Tuning a nanobody against a cupin barrel protein

The surface this nanobody covered was mostly loops, rich in prolines and exposed hydrophobic side chains, with a short helix and a pair of glutamates alongside. It belonged to a Cupin 2 conserved barrel domain-containing protein from Onygenales.

The target sequence: MSTQPAQRYITTHNSTGASVFDTTIPTTVPEIEFPGGQATLTVDYATEGFPTSLSDNRDIEIYKKHLATPPGIVLENGTVMRRVALKPGWTSPMYRTMSIDIGVIVDGSVELVLDSGESRLLNRGDVFVQRATMHKWRNASSTEPVTILGFIQPCAPLEVAGKLLEEEHPA

The starting nanobody, 117 residues long: QLQLVESGGGLVQAGGSLRLSCTASGSVTAMGWFRQGPGKEREFVAVIYVRGGSAYYVDSVKGRFTISRDNAKNTLYLQMNSLKSEDTAVYYCAALTTGYYESSEYWGKGTRVTVSS

Computed backbone of the complex, before any changes:
Amino acid sequence: MSTQPAQRYITTHNSTGASVFDTTIPTTVPEIEFPGGQATLTVDYATEGFPTSLSDNRDIEIYKKHLATPPGIVLENGTVMRRVALKPGWTSPMYRTMSIDIGVIVDGSVELVLDSGESRLLNRGDVFVQRATMHKWRNASSTEPVTILGFIQPCAPLEVAGKLLEEEHPA
Amino acid sequence: QLQLVESGGGLVQAGGSLRLSCTASGSVTAMGWFRQGPGKEREFVAVIYVRGGSAYYVDSVKGRFTISRDNAKNTLYLQMNSLKSEDTAVYYCAALTTGYYESSEYWGKGTRVTVSS
Repeated sequence: MSTQPAQRYITTHNSTGASVFDTTIPTTVPEIEFPGGQATLTVDYATEGFPTSLSDNRDIEIYKKHLATPPGIVLENGTVMRRVALKPGWTSPMYRTMSIDIGVIVDGSVELVLDSGESRLLNRGDVFVQRATMHKWRNASSTEPVTILGFIQPCAPLEVAGKLLEEEHPA
Repeated sequence: QLQLVESGGGLVQAGGSLRLSCTASGSVTAMGWFRQGPGKEREFVAVIYVRGGSAYYVDSVKGRFTISRDNAKNTLYLQMNSLKSEDTAVYYCAALTTGYYESSEYWGKGTRVTVSS
């Protein structure tokens, strides 16, 4: 259960070239509740293209489109910055996205569980790099939520053990 | 399958007002309005998120249009004030449903708004 809206600040340039804060996008980031109410997310930014084009506020205009129609976990040809909160005691389904996911535990603790059976408890401040791995998140705390901040970028096709990996998740 | 039923379009004089509505048949994450004017591509108008009620608008309608929802009726509204000829378009209701991994978009059939000078 979220008691505070996420805040996100964007910087830009004014007509004289000085650095300022953007005011065209509210600092409160809309929250999306997943079915069943066990997790919430915000999409704090999203970009398209590499390198990212900042000219004429192109990146800000692209993000405005994503505010209108939020992307899924992986944005083809882009980056998604998302913040996910998991309720106490909840375990996600096992899944894979064809992406590199770089993130940090903002608050609380969570188990990152891989399909091999290996797991690691990640605490506040721990970072992770997931490379298209089949995994689930388990919040084993009976009382405390966990907040995970992640940056997700698509990966090129990946072959492992003679097989081309594919996206896998429950419907 | 989620269904969207729109109403409220019509002919109105410049400077006038209209209220569009759209009822969704099931749960949604966000609802919004897009429009397509003659010879133009479909453009975003406004969106409201169900959780928290945050709303966002395209710059050209800020201060003139207000998006809102009646949660009990699962109905989206767009109050359009100070209408201009450039607001003439077919207005489409859109809804977003969010699964854990992907989102689905649903669209209404559109309702025509004509702003006469």

All structures and binding outcomes here were predicted by computer, not measured. A script made each candidate by mutating the best design so far, called the template. Mutated residues always belong to the binder, and the partners they touch belong to the target. Numbering is sequential along each chain and follows no antibody scheme.

The first candidate changed tyrosine 56 to glutamate and tyrosine 101 to asparagine. Tyr56 had rested against the target's Pro26, Pro30 and Leu67 and hydrogen-bonded to the Thr28 backbone. Tyr101, in the binder's third binding loop, had touched Ile73, Pro93, Tyr95, His169 and Pro170. The pair was likely a large setback. No reliable bound structure emerged, perhaps because smaller polar groups could not replace broad rings on proline-rich surfaces.

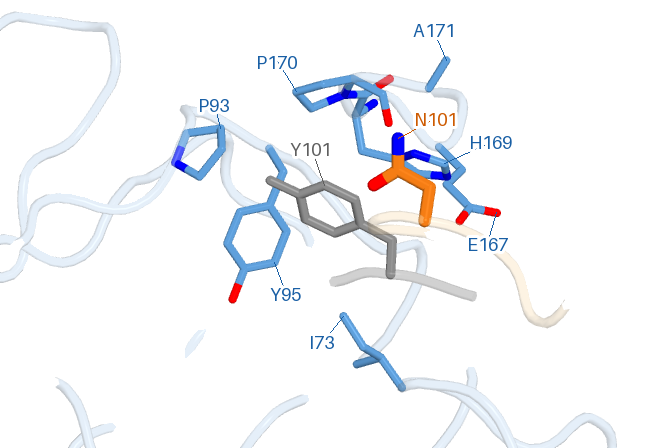
Tyrosine 101 (gray) to asparagine (orange), overlaid on the earlier pose, with target residues including Pro93, Tyr95 and His169 in blue. Throughout, dashed lines are the polar contacts of just the one model drawn; only those that persist from model to model count as bonds in the text.

Next came glycine 99 to threonine and tyrosine 101 to phenylalanine. Gly99 had only grazed the target's Phe34 and Pro35, while Tyr101 lay in the patch around Pro93. The predicted effect on binding was favorable, and this became the template. Thr99 still made only glancing contact, and Phe101 kept every partner except Ile73, suggesting that the hydroxyl was dispensable. The contacts did not explain the gain itself.

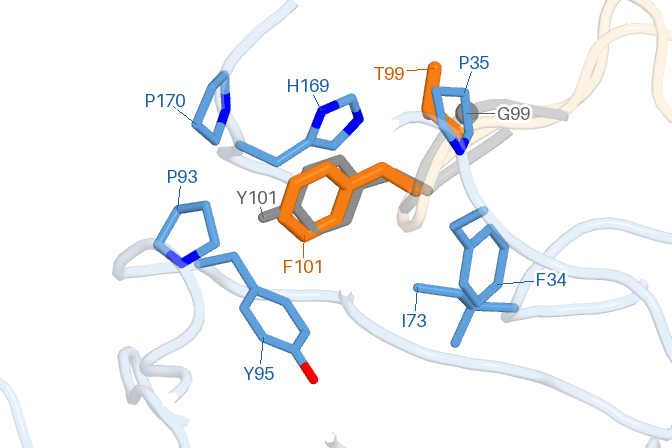
Glycine 99 to threonine and tyrosine 101 to phenylalanine, with target Phe34, Pro35, Pro93 and Tyr95.

Tyrosine 49 to phenylalanine was then paired with tyrosine 56 to serine. Tyr49 had sat among Pro30, Ile32 and Pro70, hydrogen-bonding to the Leu67 backbone, and Tyr56 had covered Pro26, Pro30 and Leu67. The mutations were predicted to weaken binding greatly. The binder could not be placed with confidence, plausibly because it lost a hydrogen-bonding group and a neighboring ring together.

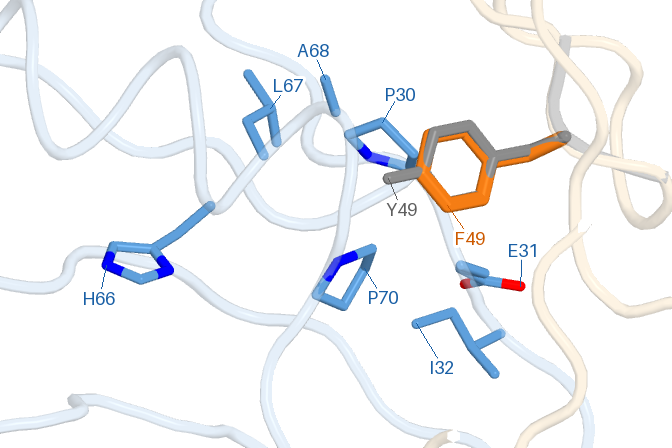
Tyrosine 49 to phenylalanine, with target Pro30, Ile32, Leu67 and Pro70.

Another candidate changed arginine 51 to asparagine and phenylalanine 101 to isoleucine. Arg51 had formed salt bridges with Glu31 and Glu33 and touched Thr40, while Phe101 met Pro93, Tyr95, His169 and Pro170. With both in place, the modelled binder engaged the target less well than the template did. Asn51 hydrogen-bonded to Glu31, and Ile101 kept the ring's partners and added Ile73. Losing either the charge or the flat aromatic face could have been responsible.

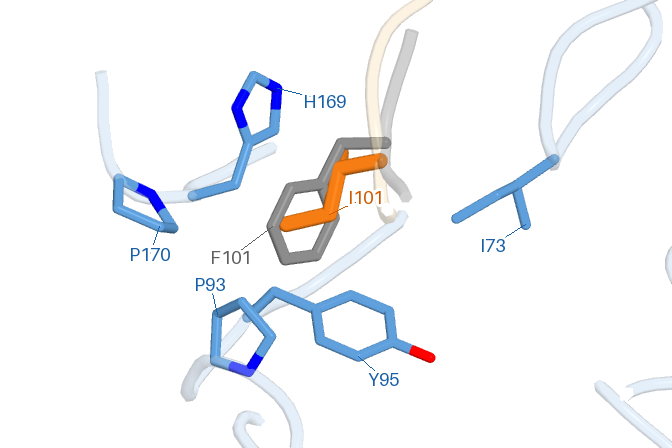
Phenylalanine 101 to isoleucine, with target Ile73, Pro93, Tyr95, His169 and Pro170.

Threonine 98 to valine came with glutamate 105 to valine. Thr98 had touched the target's Ile32 and Phe34, whereas Glu105 scarcely reached Thr69. This was likely an improvement, and both were carried forward. Val98 kept Ile32, Val105 settled against Thr69, and the binder's Ser103 gained a hydrogen bond to the target's Pro70 backbone. Nonpolar side chains probably cost less to bury here, since they give up no hydrogen bonds to water.

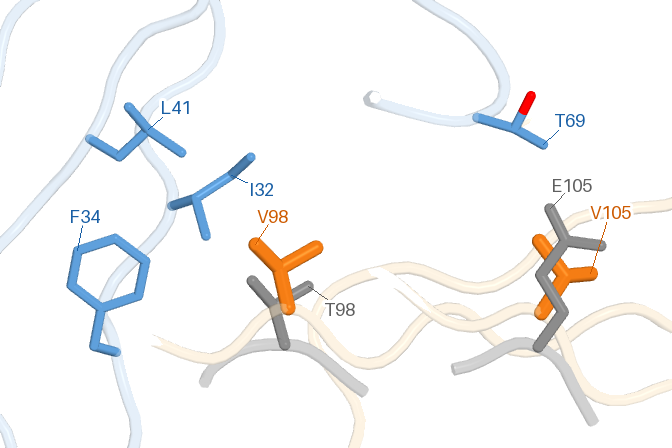
Threonine 98 and glutamate 105 to valine, with target Ile32, Phe34, Leu41 and Thr69.

The next mutations were threonine 29 to isoleucine, beside Ile32, and tyrosine 56 to methionine, over Pro26, Pro30 and Leu67. The computed verdict on binding was unfavorable. Ile29 still met Ile32, but Met56 retained only Leu67, and the binder's Tyr49 lost Pro70. A flexible chain seemed a poor substitute for tyrosine against the prolines.

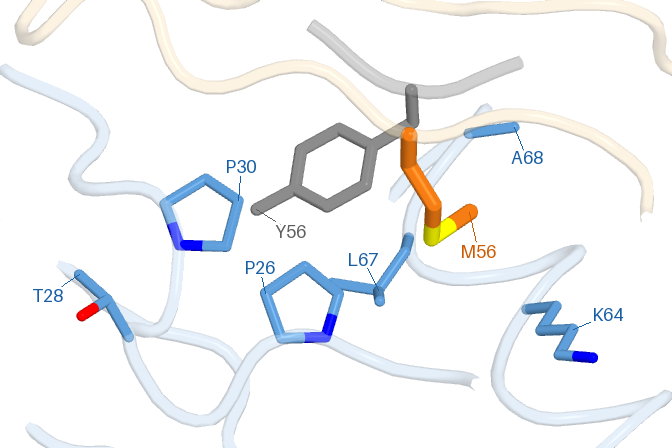
Tyrosine 56 to methionine, with target Pro26, Thr28, Pro30 and Leu67.

Valine 47 to tyrosine was tried with arginine 51 to lysine. Val47 had brushed Ala68, and Arg51 had bridged Glu31 and Glu33. Predicted binding weakened sharply. Tyr47 leaned on Ala68, Lys51 paired only with Glu33, and the binder's Tyr49 again lost Pro70. The bulky new ring may have displaced its neighbors, though losing Glu31 could also have mattered.

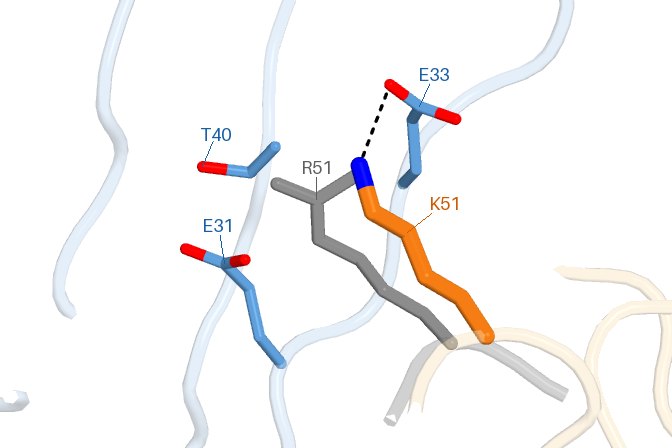
Arginine 51 to lysine, with target Glu31, Glu33 and Thr40.

The following candidate changed valine 47 to methionine, valine 98 to methionine and phenylalanine 101 to glutamate. The old residues had lain near Ala68, against Ile32 and in the Pro93 patch, respectively. With these in place, the target was expected to be engaged far worse than by the template. There was no trustworthy structure to inspect, but crowding by the methionines or a charge on a largely nonpolar patch were plausible causes.

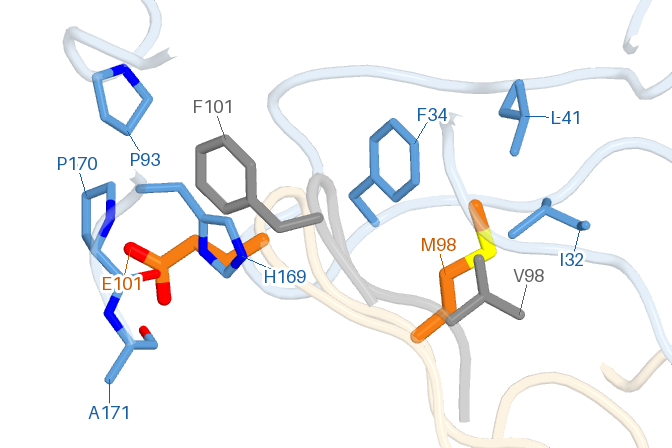
Valine 98 to methionine and phenylalanine 101 to glutamate, overlaid on the earlier pose, with target Ile32, Phe34, Pro93 and His169.

Tyrosine 49 to phenylalanine returned alongside leucine 96 to phenylalanine. Tyr49 had bonded to the Leu67 backbone, and Leu96 had touched Thr69. The combination was likely a major setback. Phe49 preserved the ring contacts but lost the hydrogen bond, while Phe96 reached Thr69 and Pro70 and the binder's Val105 left Thr69. The missing hydroxyl was a natural suspect, although extra bulk at 96 could not be excluded.

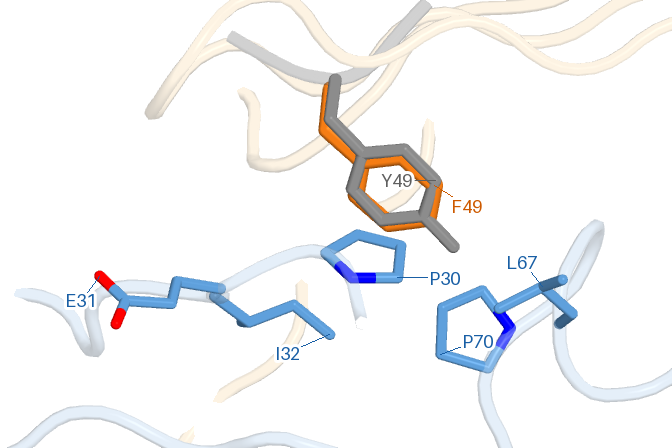
Tyrosine 49 to phenylalanine, with target Pro30, Glu31, Ile32, Leu67 and Pro70.

Tyrosine 56 to lysine and phenylalanine 101 to isoleucine altered the residues covering the Pro30 and Pro93 patches. When binding was evaluated, the prediction was strongly unfavorable. No dependable binding arrangement was found. As in the first candidate, removing both rings may have left too little to hold the binder in position.

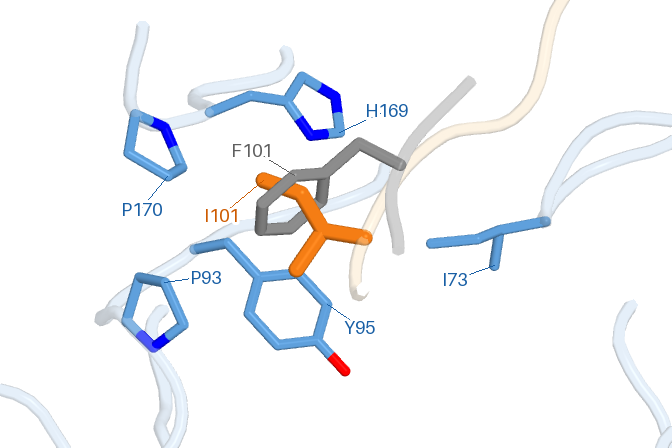
Phenylalanine 101 to isoleucine, among target Ile73, Pro93, Tyr95, His169 and Pro170.

Then came alanine 30 to valine with arginine 51 to asparagine. The binder's Ala30 had lacked a consistent partner, while Arg51 held its salt bridges to Glu31 and Glu33. The pair improved predicted binding and became the template. Val30 reached Pro70, and Asn51 hydrogen-bonded to both the backbone and side chain of Glu31. The salt bridges were apparently replaceable, which hinted that isoleucine at 101 had hurt the earlier Asn51 candidate, unless Val30 was compensating here.

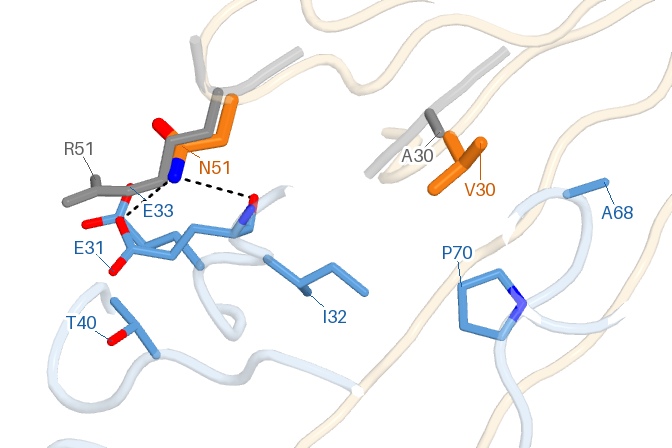
Alanine 30 to valine and arginine 51 to asparagine, with target Glu31, Glu33 and Pro70.

The next candidate combined serine 54 to isoleucine, tyrosine 100 to phenylalanine and phenylalanine 101 to asparagine. Ser54 had skimmed Pro30, and Phe101 had filled the Pro93 patch. Tyr100 had nestled against Phe34, Trp90 and Tyr95, hydrogen-bonding to the last. With all three in place, modelled engagement fell below the template's. Ile54 met Pro30 and Phe100 added Ser92 while losing the hydrogen bond. Asn101 bonded to His169 but gave up Pro93, Tyr95 and Pro170, probably the costliest change.

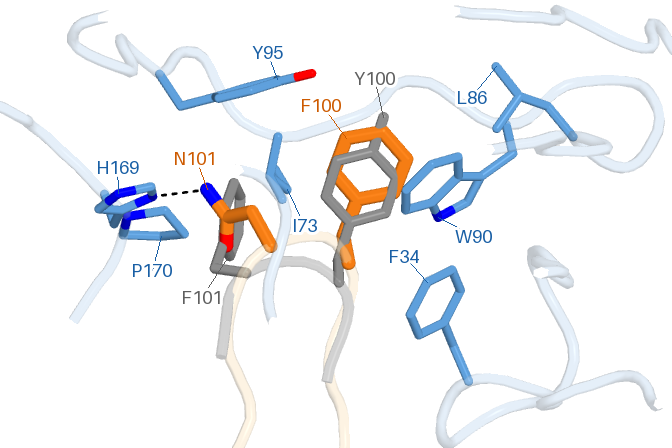
Tyrosine 100 to phenylalanine and phenylalanine 101 to asparagine, with target Phe34, Trp90, Tyr95 and His169.

In those same two patches, tyrosine 100 to phenylalanine and phenylalanine 101 to tyrosine swapped the rings. This was likely a wash, and the template stayed. Phe100 lost the Tyr95 hydrogen bond but added Ala39, Ser92 and Trp137, while Tyr101 kept all but Ile73. The rings seemed to matter more than which one carried a hydroxyl.

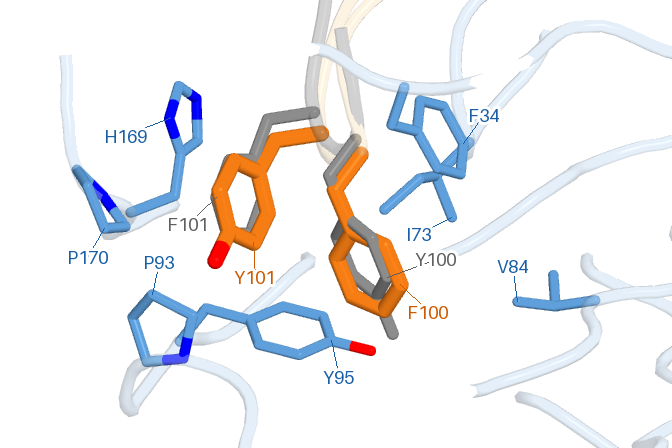
Tyrosine 100 to phenylalanine and phenylalanine 101 to tyrosine, with target Phe34, Pro93, Tyr95 and His169.

Tyrosine 49 to valine and tyrosine 56 to phenylalanine followed. Both tyrosines had touched Pro30, with Tyr49 also holding Ile32, Pro70 and the Leu67 backbone, and Tyr56 reaching Pro26. The computed call on binding was heavily unfavorable. Val49 hardly reached the target, Phe56 exchanged Pro26 for Leu67, and the binder's Val30 lost Pro70. Valine, short and without a hydroxyl, probably could do neither of Tyr49's jobs.

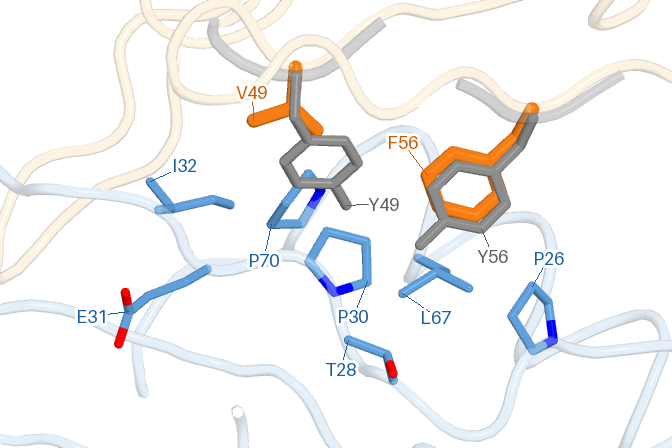
Tyrosine 49 to valine and tyrosine 56 to phenylalanine, with target Pro26, Pro30, Ile32 and Leu67.

Another candidate joined serine 54 to isoleucine, leucine 96 to threonine and tyrosine 100 to phenylalanine. Ser54 had lightly touched Pro30, Leu96 had met Thr69, and Tyr100 had lain against Phe34, Trp90 and Tyr95. The set was predicted to improve binding and became the template. Ile54 rested on Pro30, Thr96 shifted to Pro70, and Phe100 added Ala39 and Ser92. The binder's Val98 and Val105 also gained Pro70 and Thr69, respectively. A smaller residue at 96 may have let the loop settle closer, though no mutation was tested alone.

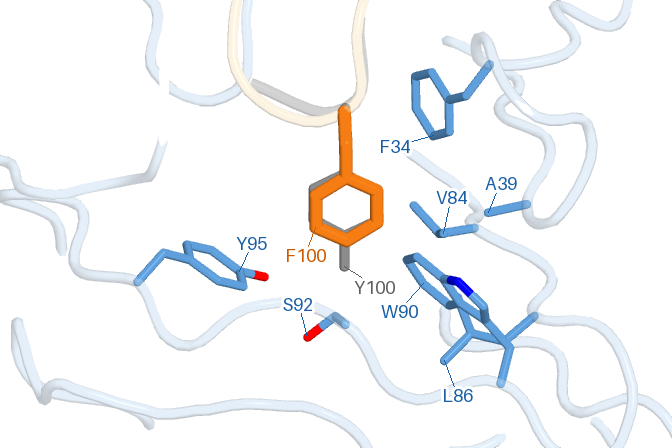
Tyrosine 100 to phenylalanine, with target Phe34, Ala39, Trp90, Ser92 and Tyr95.

Threonine 29 to arginine and valine 30 to alanine changed residues that had touched Ile32 and Pro70, respectively. With them in place, the target was predicted to be held less well than by the template. Arg29 kept Ile32 and hydrogen-bonded to the Euler-free backbone of Glu33. Ala30 still touched Pro70, but the binder's Val98 no longer did, so looser packing there may have outweighed the new bond.

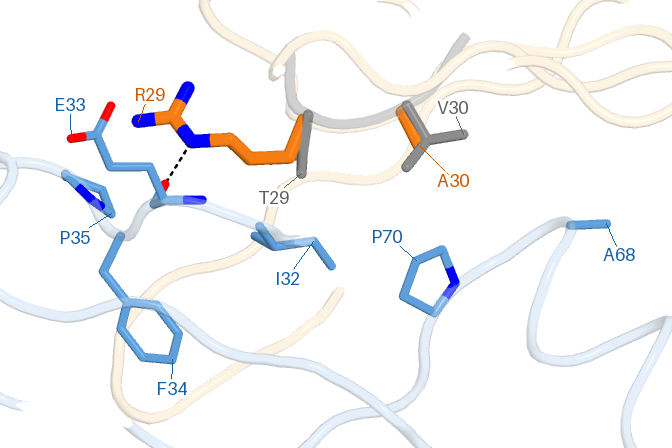
Threonine 29 to arginine and valine 30 to alanine, with target Ile32, Glu33 and Pro70.

Phenylalanine 100 to leucine was paired with serine 103 to aspartate. Phe100 had spanned Phe34, Ala39, Trp90, Ser92 and Tyr95, while Ser103 touched Pro71 and bonded to the Pro70 backbone. This was likely a severe setback. Leu100 retained only Phe34, Asp103 bonded to the Gly72 backbone instead, and the binder's Asn51 lost its bond to the Glu31 backbone. Leucine seemed unable to span the aromatic pocket, though the new charge may have contributed.

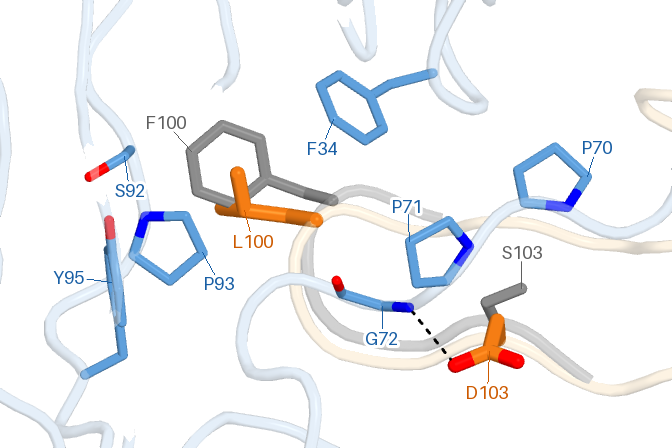
Phenylalanine 100 to leucine and serine 103 to aspartate, with target Phe34, Pro70, Gly72 and Tyr95.

The best design overall was the template carrying Val30, Asn51, Ile54, Thr96, Val98, Thr99, Phe100, Phe101 and Val105. Its interface was confidently modelled, and its predicted binding was far better than the starting nanobody's.

Its sequence: QLQLVESGGGLVQAGGSLRLSCTASGSVTVMGWFRQGPGKEREFVAVIYVNGGIAYYVDSVKGRFTISRDNAKNTLYLQMNSLKSEDTAVYYCAATTVTFFESSVYWGKGTRVTVSS

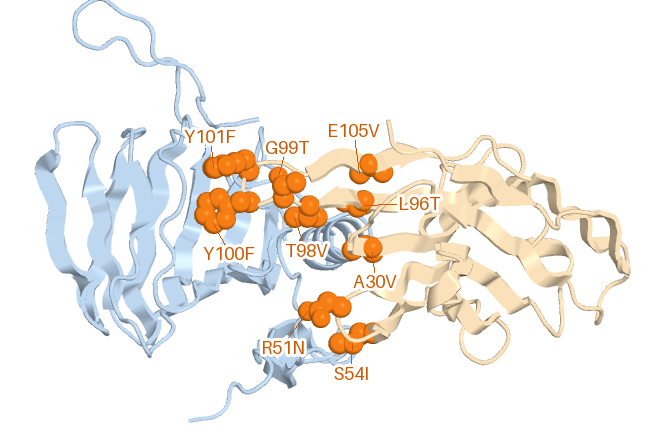
The final complex, with the target pale blue, the binder pale orange and side chains that differ from the start as orange spheres.

The predictions favored a binder anchored by aromatic rings at 49, 56, 100 and 101. Tyrosine suited 49, covering the target's Pro30, Ile32 and Pro70 while bonding to the Leu67 backbone, and also 56, against Pro26 and Pro30. Phenylalanine or tyrosine suited 100, among Phe34, Trp90 and Tyr95, and 101, against Pro93, Tyr95, His169 and Pro170. Around these anchors, the favored binder had compact, branched side chains at 30, 54, 96, 98, 99 and 105, with Asn51 and Ser103 hydrogen-bonding to the target's backbone.

The predictions argued against replacing any anchor with a nonaromatic residue, and against removing the hydroxyl at 49. Extra bulk at 47 or 96 and a negative charge at 103 also appeared only in much poorer candidates. Because mutations always came in groups, each of these preferences remained an inference from the overall pattern.